# A nanobody on the helical surface of a Bacillus glyoxalase

The nanobody covers a mostly helical surface of a Bacillus glyoxalase, where exposed hydrophobic side chains lie among charged and polar ones. Structures and changes in binding alike come from a computer model and its score, not from lab measurements.

Target sequence: MSNLRKSLEIYTNGLFEGAKESKEKADKAFETGDLGLAGYHRGRSTVMESTGMYLIDLLADYKEDEE

Starting nanobody: QVQLVESGGGPVEAGGSLRLSCAASGRTDSIFHMAWFRQAPGKEREFLSVLLLLGRRTSIADSVKGRFTMSRDPAKITVYLQMNGLKPEDTAVYYCAAAFRYYSSDYFEPSDLDDWGQGTQVTVSS

Structure prediction before any mutation:
Amino acid sequence: MSNLRKSLEIYTNGLFEGAKESKEKADKAFETGDLGLAGYHRGRSTVMESTGMYLIDLLADYKEDEE
Amino acid sequence: QVQLVESGGGPVEAGGSLRLSCAASGRTDSIFHMAWFRQAPGKEREFLSVLLLLGRRTSIADSVKGRFTMSRDPAKITVYLQMNGLKPEDTAVYYCAAAFRYYSSDYFEPSDLDDWGQGTQVTVSS
């Protein structure tokens, strides 16, 4: 596995970890009535997750070309 | 934090077929990959197959390619291992396992997996 591919894999996992953290922060903010902060963290979580999914697709599509 | 339950093992004659199932329960939203391994007596666990739940990819070990196929139920967190053309050498305990991180590799080591099922015995007689 190339260094670039390894770095992208690490970054992809970081995106999913950050999405989980932001989802938890959104849920907590919603429970305390801070709807602005809840919306911010929900948005951040959604974008991080969708970006991670896009990277998974790219890594699958170009796997053989990078060996 | 996930529970994995294998089923479908048992005795089978050489040349026969079995379909193993693995149902996941608990915190299944954490699962990126599900995999099949097997362990024959006195041997180390051998990688057979892995599936990425979010993607279109499955991988199968060269030693069983053409005979074994991994698939999933689209409605549930359940994966299958279809085993055809069984040989006495396929006699082993078959394990289902789950990884909670994404890996782009086609091959997994046991250390890559986070949770394991208890296993199901497959015994192939001549």

Numbering is sequential along each chain and follows no antibody scheme. All three binding loops (CDRs) reach the target at the start: CDR1 through Phe32, CDR2 through Arg57, and CDR3 through Tyr102 and Ser104. Each trial edits the parent, the best design so far, and is compared with it.

## CDR1 and CDR3

Trial 1 makes F32Y in CDR1 and D106N in CDR3, and is level with the parent by the score. Tyr32 keeps a ring against target Phe16 and adds a hydrogen bond to target Lys20, while Asn106 gives up a faint contact with target Lys63. The extra bond brings no net gain, and neither edit is kept.

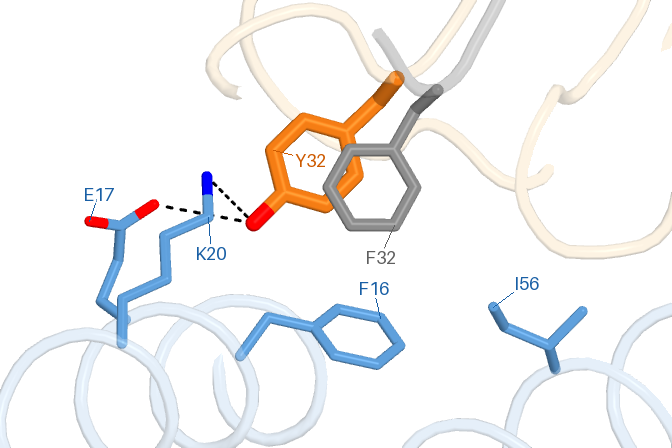
F32Y, with the old side chain gray, the new one orange, and target Phe16, Glu17, Lys20 and Ile56 blue. Dashes in these pictures mark polar contacts in a single prediction; some don't hold up in repeat predictions, and the text doesn't count them.

Trial 2, R101K with Y102L in CDR3, gives a far poorer predicted binder. The parent's Arg101 only grazes target Asn13, but its Tyr102 lies against target Glu9, Thr12, Ile56 and Leu59, with a backbone hydrogen bond to Asn13. The variant cannot be placed confidently, perhaps because leucine covers less surface than the ring.

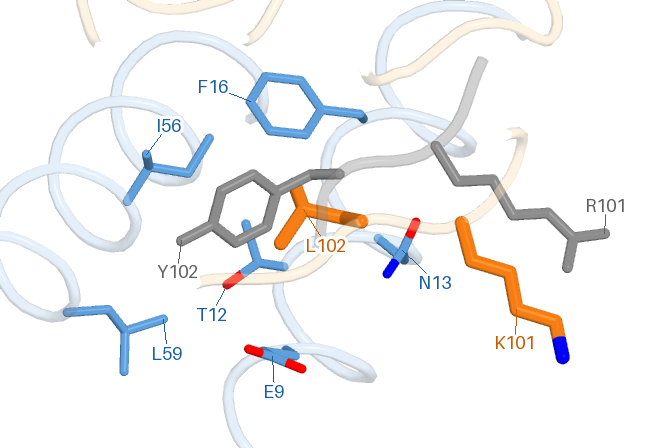
Y102L and R101K beside target Glu9, Thr12, Asn13, Ile56 and Leu59.

With S105Y and D106Y in CDR3, trial 3 is much less likely to bind, by the model. The original small residues just reach target Glu9 and Lys63, respectively. Two bulky rings may crowd this edge, though there is no reliable pose to show it.

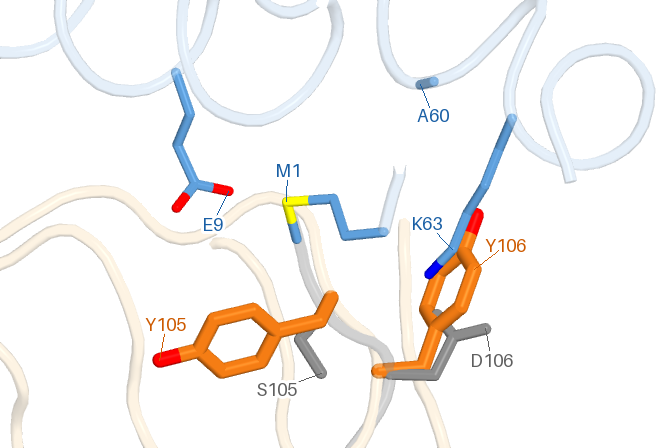
S105Y and D106Y laid onto the parent's pose, near target Met1, Glu9 and Lys63.

Trial 4 pairs Y103V with S104N in CDR3 and is inferior by the score. The parent's Tyr103 skims target Glu9, while its Ser104 hydrogen-bonds to target Arg5 and Glu9, with a further backbone bond to Glu9. The variant's placement is uncertain. Asparagine may be too long for this network, or the lost ring may matter.

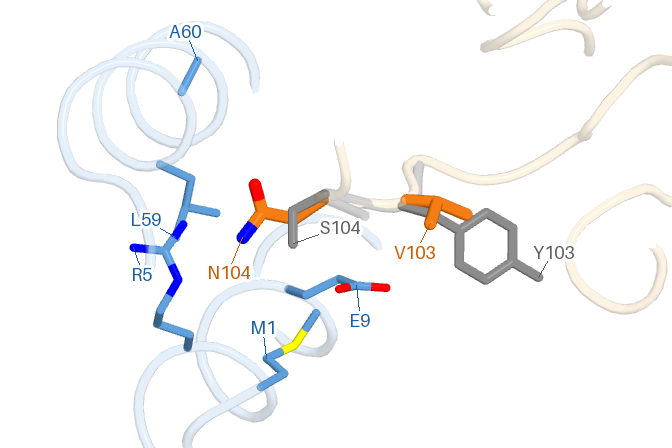
S104N and Y103V near target Arg5, Glu9 and Leu59.

## CDR2 and CDR3 around target Ile56 and Leu59

In trial 5, the CDR2 edits L52A and L54Y leave the design about as likely to bind, by the model. Tyr54 rests on target Met53 and Ile56, where leucine only brushed Met53, and Ala52 loses a light touch on Ile56. Binder Phe32 also reaches Ile56 and binder Arg101 forms a salt bridge with target Glu17, but binder Tyr102 leaves target Thr12. Gains and losses may cancel, and the parent stays.

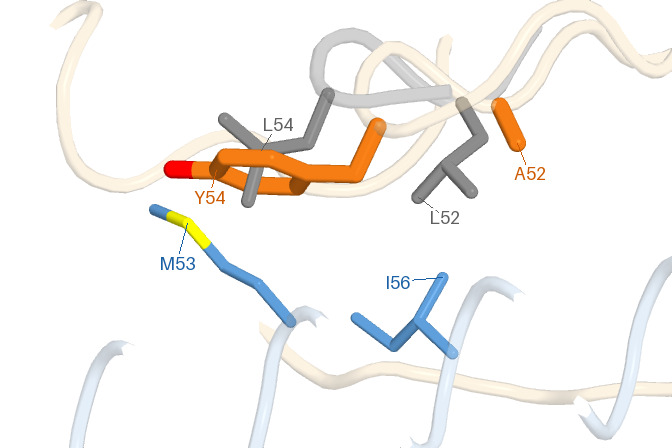
L54Y and L52A beside target Met53 and Ile56.

S104E and D106E make trial 6 a poorer predicted binder. The model finds no dependable pose. A plausible cause is that Glu104 replaces the hydrogen-bonding serine with a longer, negative side chain beside target Glu9, although the edit near target Lys63 may contribute.

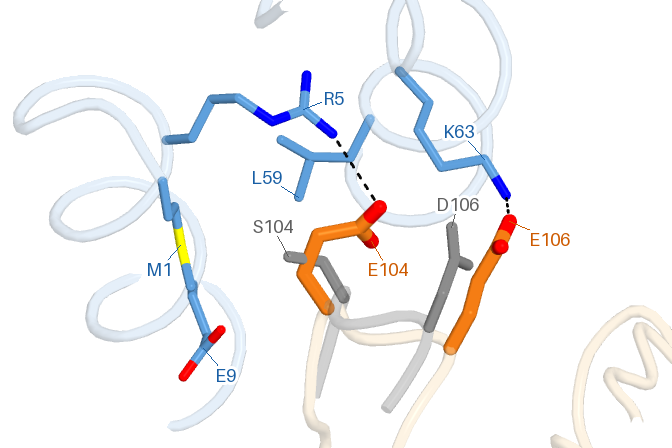
S104E and D106E near target Arg5, Glu9 and Lys63.

Trial 7 combines R57F and Y102I and is far inferior by the score. It removes both the arginine resting on target Ala60 and the ring spanning target Glu9, Thr12, Ile56 and Leu59, leaving the pose unresolved. As in trial 2, an aliphatic side chain may be a poor substitute for Tyr102.

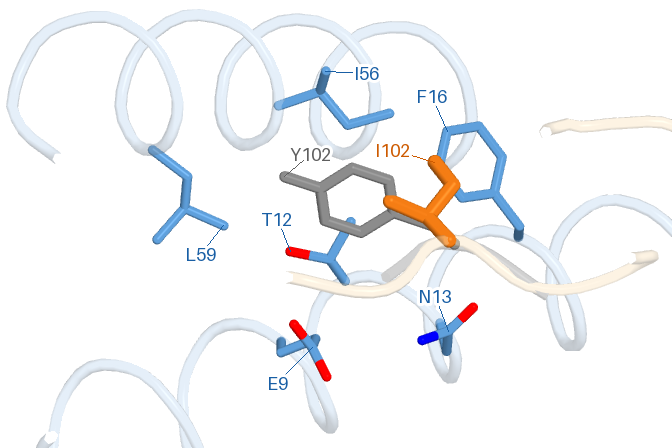
Y102I laid onto the parent's pose, among target Glu9, Thr12, Ile56 and Leu59.

Trial 8 combines L54K and G55I in CDR2 and is far superior by the score. Where leucine hardly met target Met53, Lys54 lies along target Phe16 and Met53 and forms a salt bridge with target Glu49. Ile55 meets target Ile56, where glycine had no stable contact, and binder Arg57 gains a hydrogen bond to the backbone of target Ala60.

Lysine seems suited to this spot because its hydrocarbon stem can cross a hydrophobic patch and deliver a positive charge to the acid beyond. Isoleucine probably buries more of the same patch. The edits share the credit, and both enter the new parent.

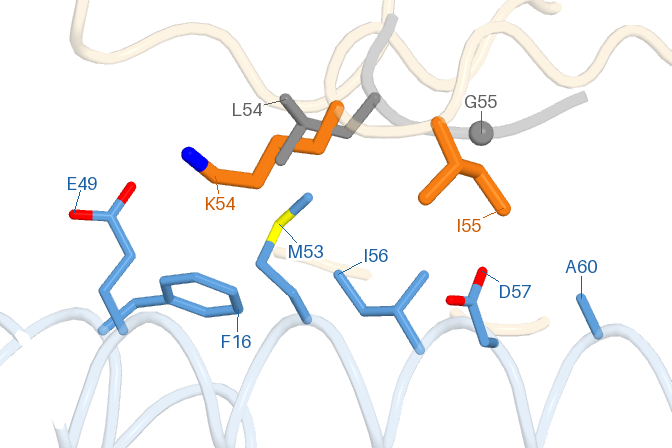
L54K and G55I beside target Phe16, Glu49, Met53 and Ile56.

## The loops around target Phe16

Trial 9, with F32Y and Y103N, is much less likely to bind, by the model. Tyr32 still sits on target Phe16, Asn103 grazes target Glu9 as tyrosine did, and binder Lys54 adds contact with target Ile56. These contacts do not explain the drop. Since F32Y appears tolerated in trial 1, suspicion falls on the loss of Tyr103, which may support the shape of CDR3.

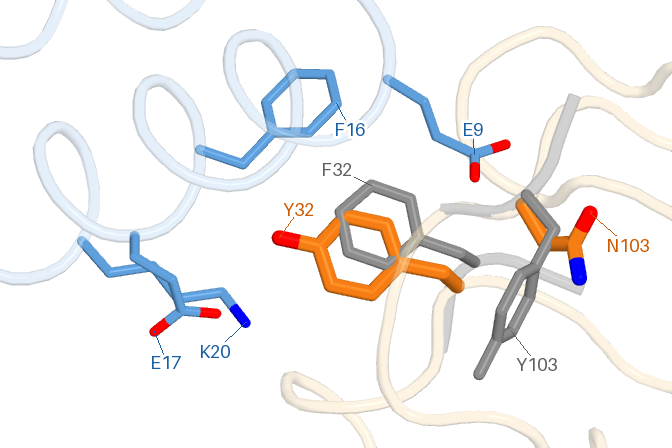
F32Y and Y103N with target Glu9, Phe16, Glu17 and Lys20.

F32P and R101Y yield a far poorer predicted binder in trial 10. The parent has Phe32 against target Phe16 and, by now, Arg101 against target Asn13, whereas the variant has no trustworthy placement. Proline removes an aromatic ring and may distort CDR1, while tyrosine may fit poorly at 101.

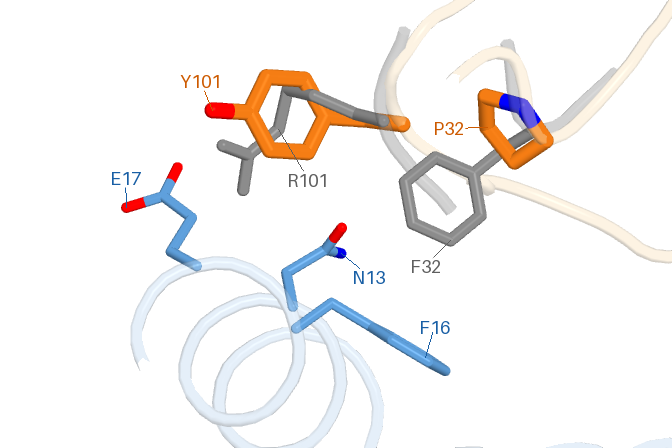
F32P and R101Y laid onto the parent's pose, near target Asn13, Phe16 and Glu17.

Trial 11 makes K54R and I55V and is inferior by the score. Arg54 keeps the salt bridge to target Glu49 and the contact with Met53, but loses target Phe16. Val55 still meets target Ile56, with one carbon fewer. Binder Arg57 loses its hydrogen bond to target Ala60 and its proximity to target Lys63. With charge preserved, the result suggests that side-chain shape matters here.

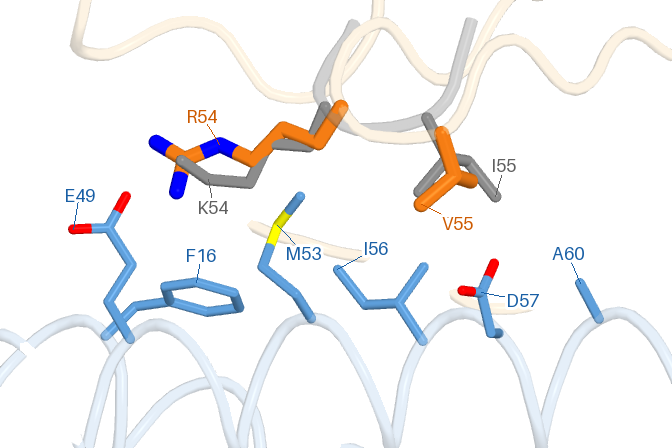
K54R and I55V beside target Phe16, Glu49, Met53 and Ile56.

## The edge near target Glu9 and Lys63

Trial 12 makes R56S and R57K in CDR2 and is a better predicted binder. Neither residue at binder position 56 holds a lasting target contact. Lys57 stays on target Ala60 and near target Lys63, without arginine's hydrogen bond to the target backbone. The contacts offer no clear explanation, though removing a positive charge may ease repulsion near Lys63. Both edits are carried forward in the new parent.

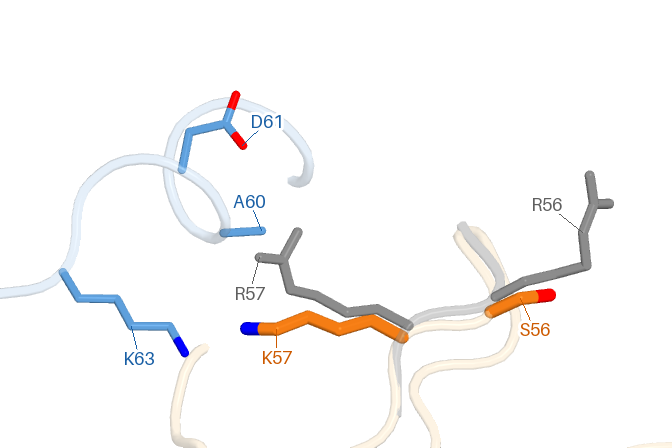
R56S and R57K near target Ala60, Asp61 and Lys63.

With R101I and Y103G, trial 13 is far inferior by the score. The edits replace the arginine lying against target Asn13 and the tyrosine skimming target Glu9, and no convincing pose emerges. Glycine may loosen CDR3, which would fit a structural role for Tyr103.

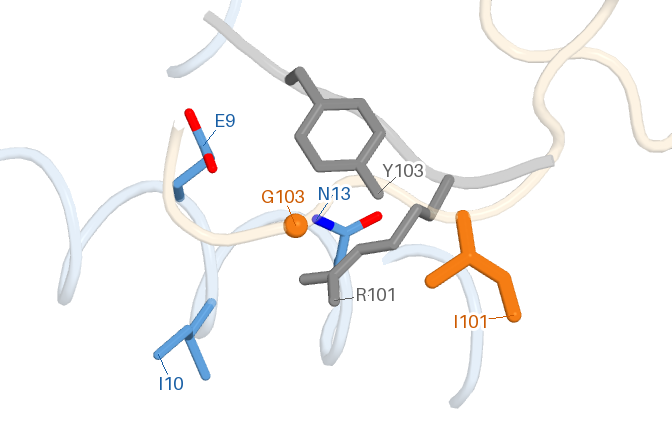
R101I and Y103G laid onto the parent's pose, near target Glu9, Ile10 and Asn13.

Trial 14 carries K57F and S104L and, by the model, is much less likely to bind. Its placement is unreliable, but a leucine side chain cannot supply serine's hydrogen bonds to target Arg5 and Glu9. Phenylalanine in place of the lysine on target Ala60 may also cost something, as it appears in trial 7 too.

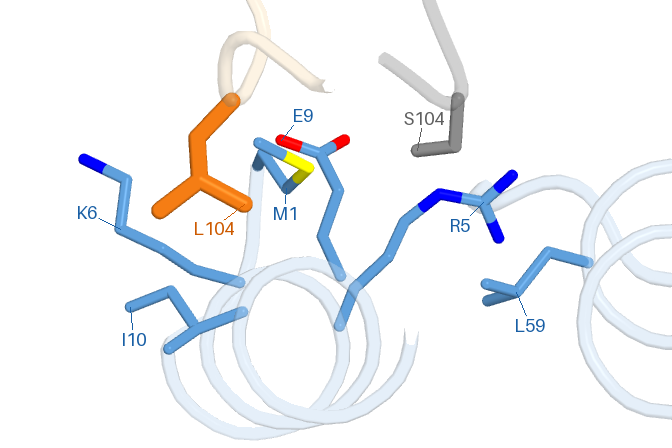
S104L laid onto the parent's pose, near target Arg5, Glu9 and Leu59.

## The stretch from target Ile56 to Lys63

L52F and Y102R, in trial 15, give a far poorer predicted binder. The parent's Leu52 lightly touches target Ile56, and its Tyr102 covers both that residue and target Leu59. The variant cannot be positioned with confidence. A charged group probably suits this hydrophobic pair poorly, and Phe52 may add crowding.

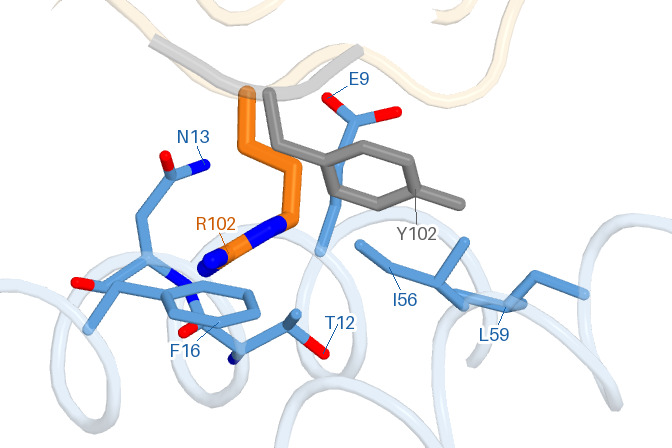
Y102R laid onto the parent's pose, among target Glu9, Thr12, Ile56 and Leu59.

Trial 16, I55V with S105N, is inferior by the score. Val55 remains on target Ile56, Asn105 grazes target Met1 in addition to Glu9, and binder Lys57 is no longer close to target Lys63. Both trials containing I55V lose ground, which suggests that isoleucine's extra carbon is useful, although neither isolates it.

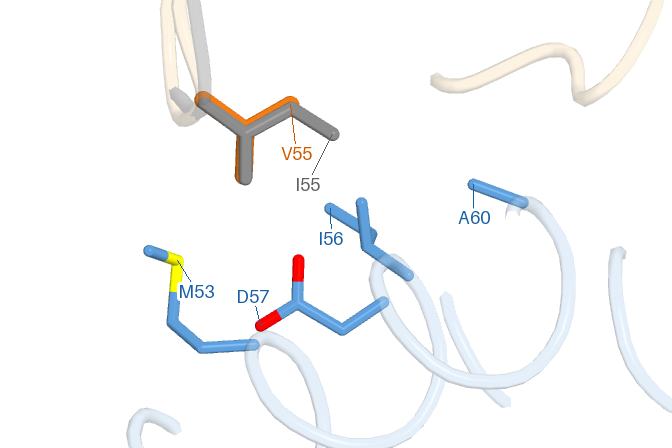
I55V beside target Met53, Ile56, Asp57 and Ala60.

In trial 17, L52G and D106F leave the design much less likely to bind, by the model. This parent's Asp106 forms a salt bridge with target Lys63, which phenylalanine cannot make. Gly52 also removes a side chain near target Ile56 and may loosen CDR2. The pose is uncertain, and either edit could be responsible.

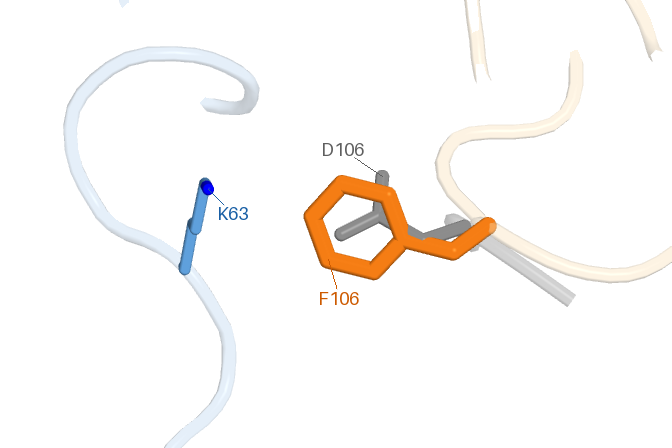
D106F beside target Lys63.

Trial 18 introduces L52V and I55T and is a poorer predicted binder. Val52 loses leucine's light contact with target Ile56. Thr55 only brushes target Ile56 and Asp57, whereas isoleucine sat against Ile56, and binder Lys57 again moves away from target Lys63. A smaller, polar residue at 55 probably covers the hydrophobic patch less well.

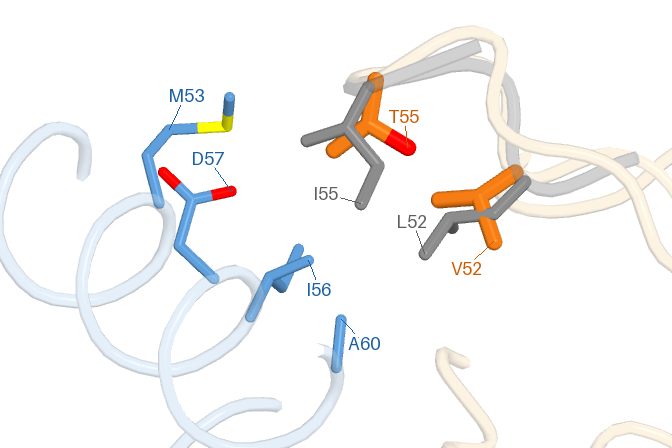
I55T and L52V beside target Met53, Ile56, Asp57 and Ala60.

## The whole interface

The best design is that of trial 12, carrying L54K, G55I, R56S and R57K, all in CDR2. It is a far better predicted binder than the start, and its modelled interface is moderately confident.

Final nanobody: QVQLVESGGGPVEAGGSLRLSCAASGRTDSIFHMAWFRQAPGKEREFLSVLLLKISKTSIADSVKGRFTMSRDPAKITVYLQMNGLKPEDTAVYYCAAAFRYYSSDYFEPSDLDDWGQGTQVTVSS

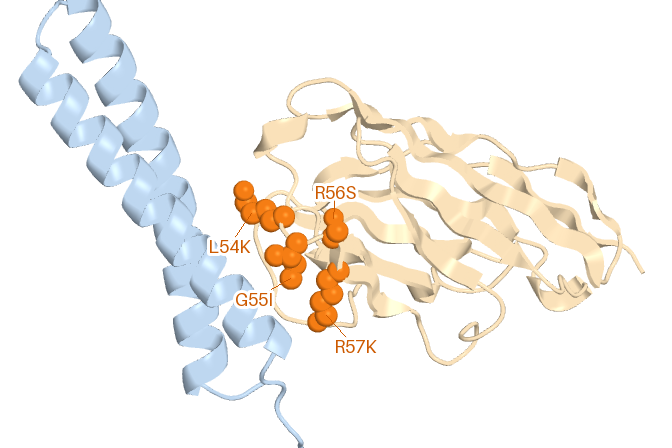
The final complex, with the target pale blue, the binder pale orange and the side chains that differ from the start as orange spheres.

Because the edits come in pairs, preferences at single positions are inferences. In CDR2, the predictions favor Lys54 reaching across target Phe16 and Met53 to Glu49, and a hydrophobic Ile55 on target Ile56. They also prefer Ser56 with Lys57 to two arginines near target Ala60. In CDR1, they favor keeping an aromatic ring at 32 against target Phe16.

In CDR3, the predictions favor the original residues: a long Arg101 against target Asn13, the broad ring of Tyr102 across the helical surface, and a small, hydrogen-bonding Ser104 at target Arg5 and Glu9. An acidic Asp106 complements target Lys63, and Tyr103 seems worth keeping despite its slight contact. On the binder, the changes they disfavor are loss of the ring at 32, 102 or 103, larger side chains at 104, smaller or polar ones at 55, and bulky aromatics at 105 and 106.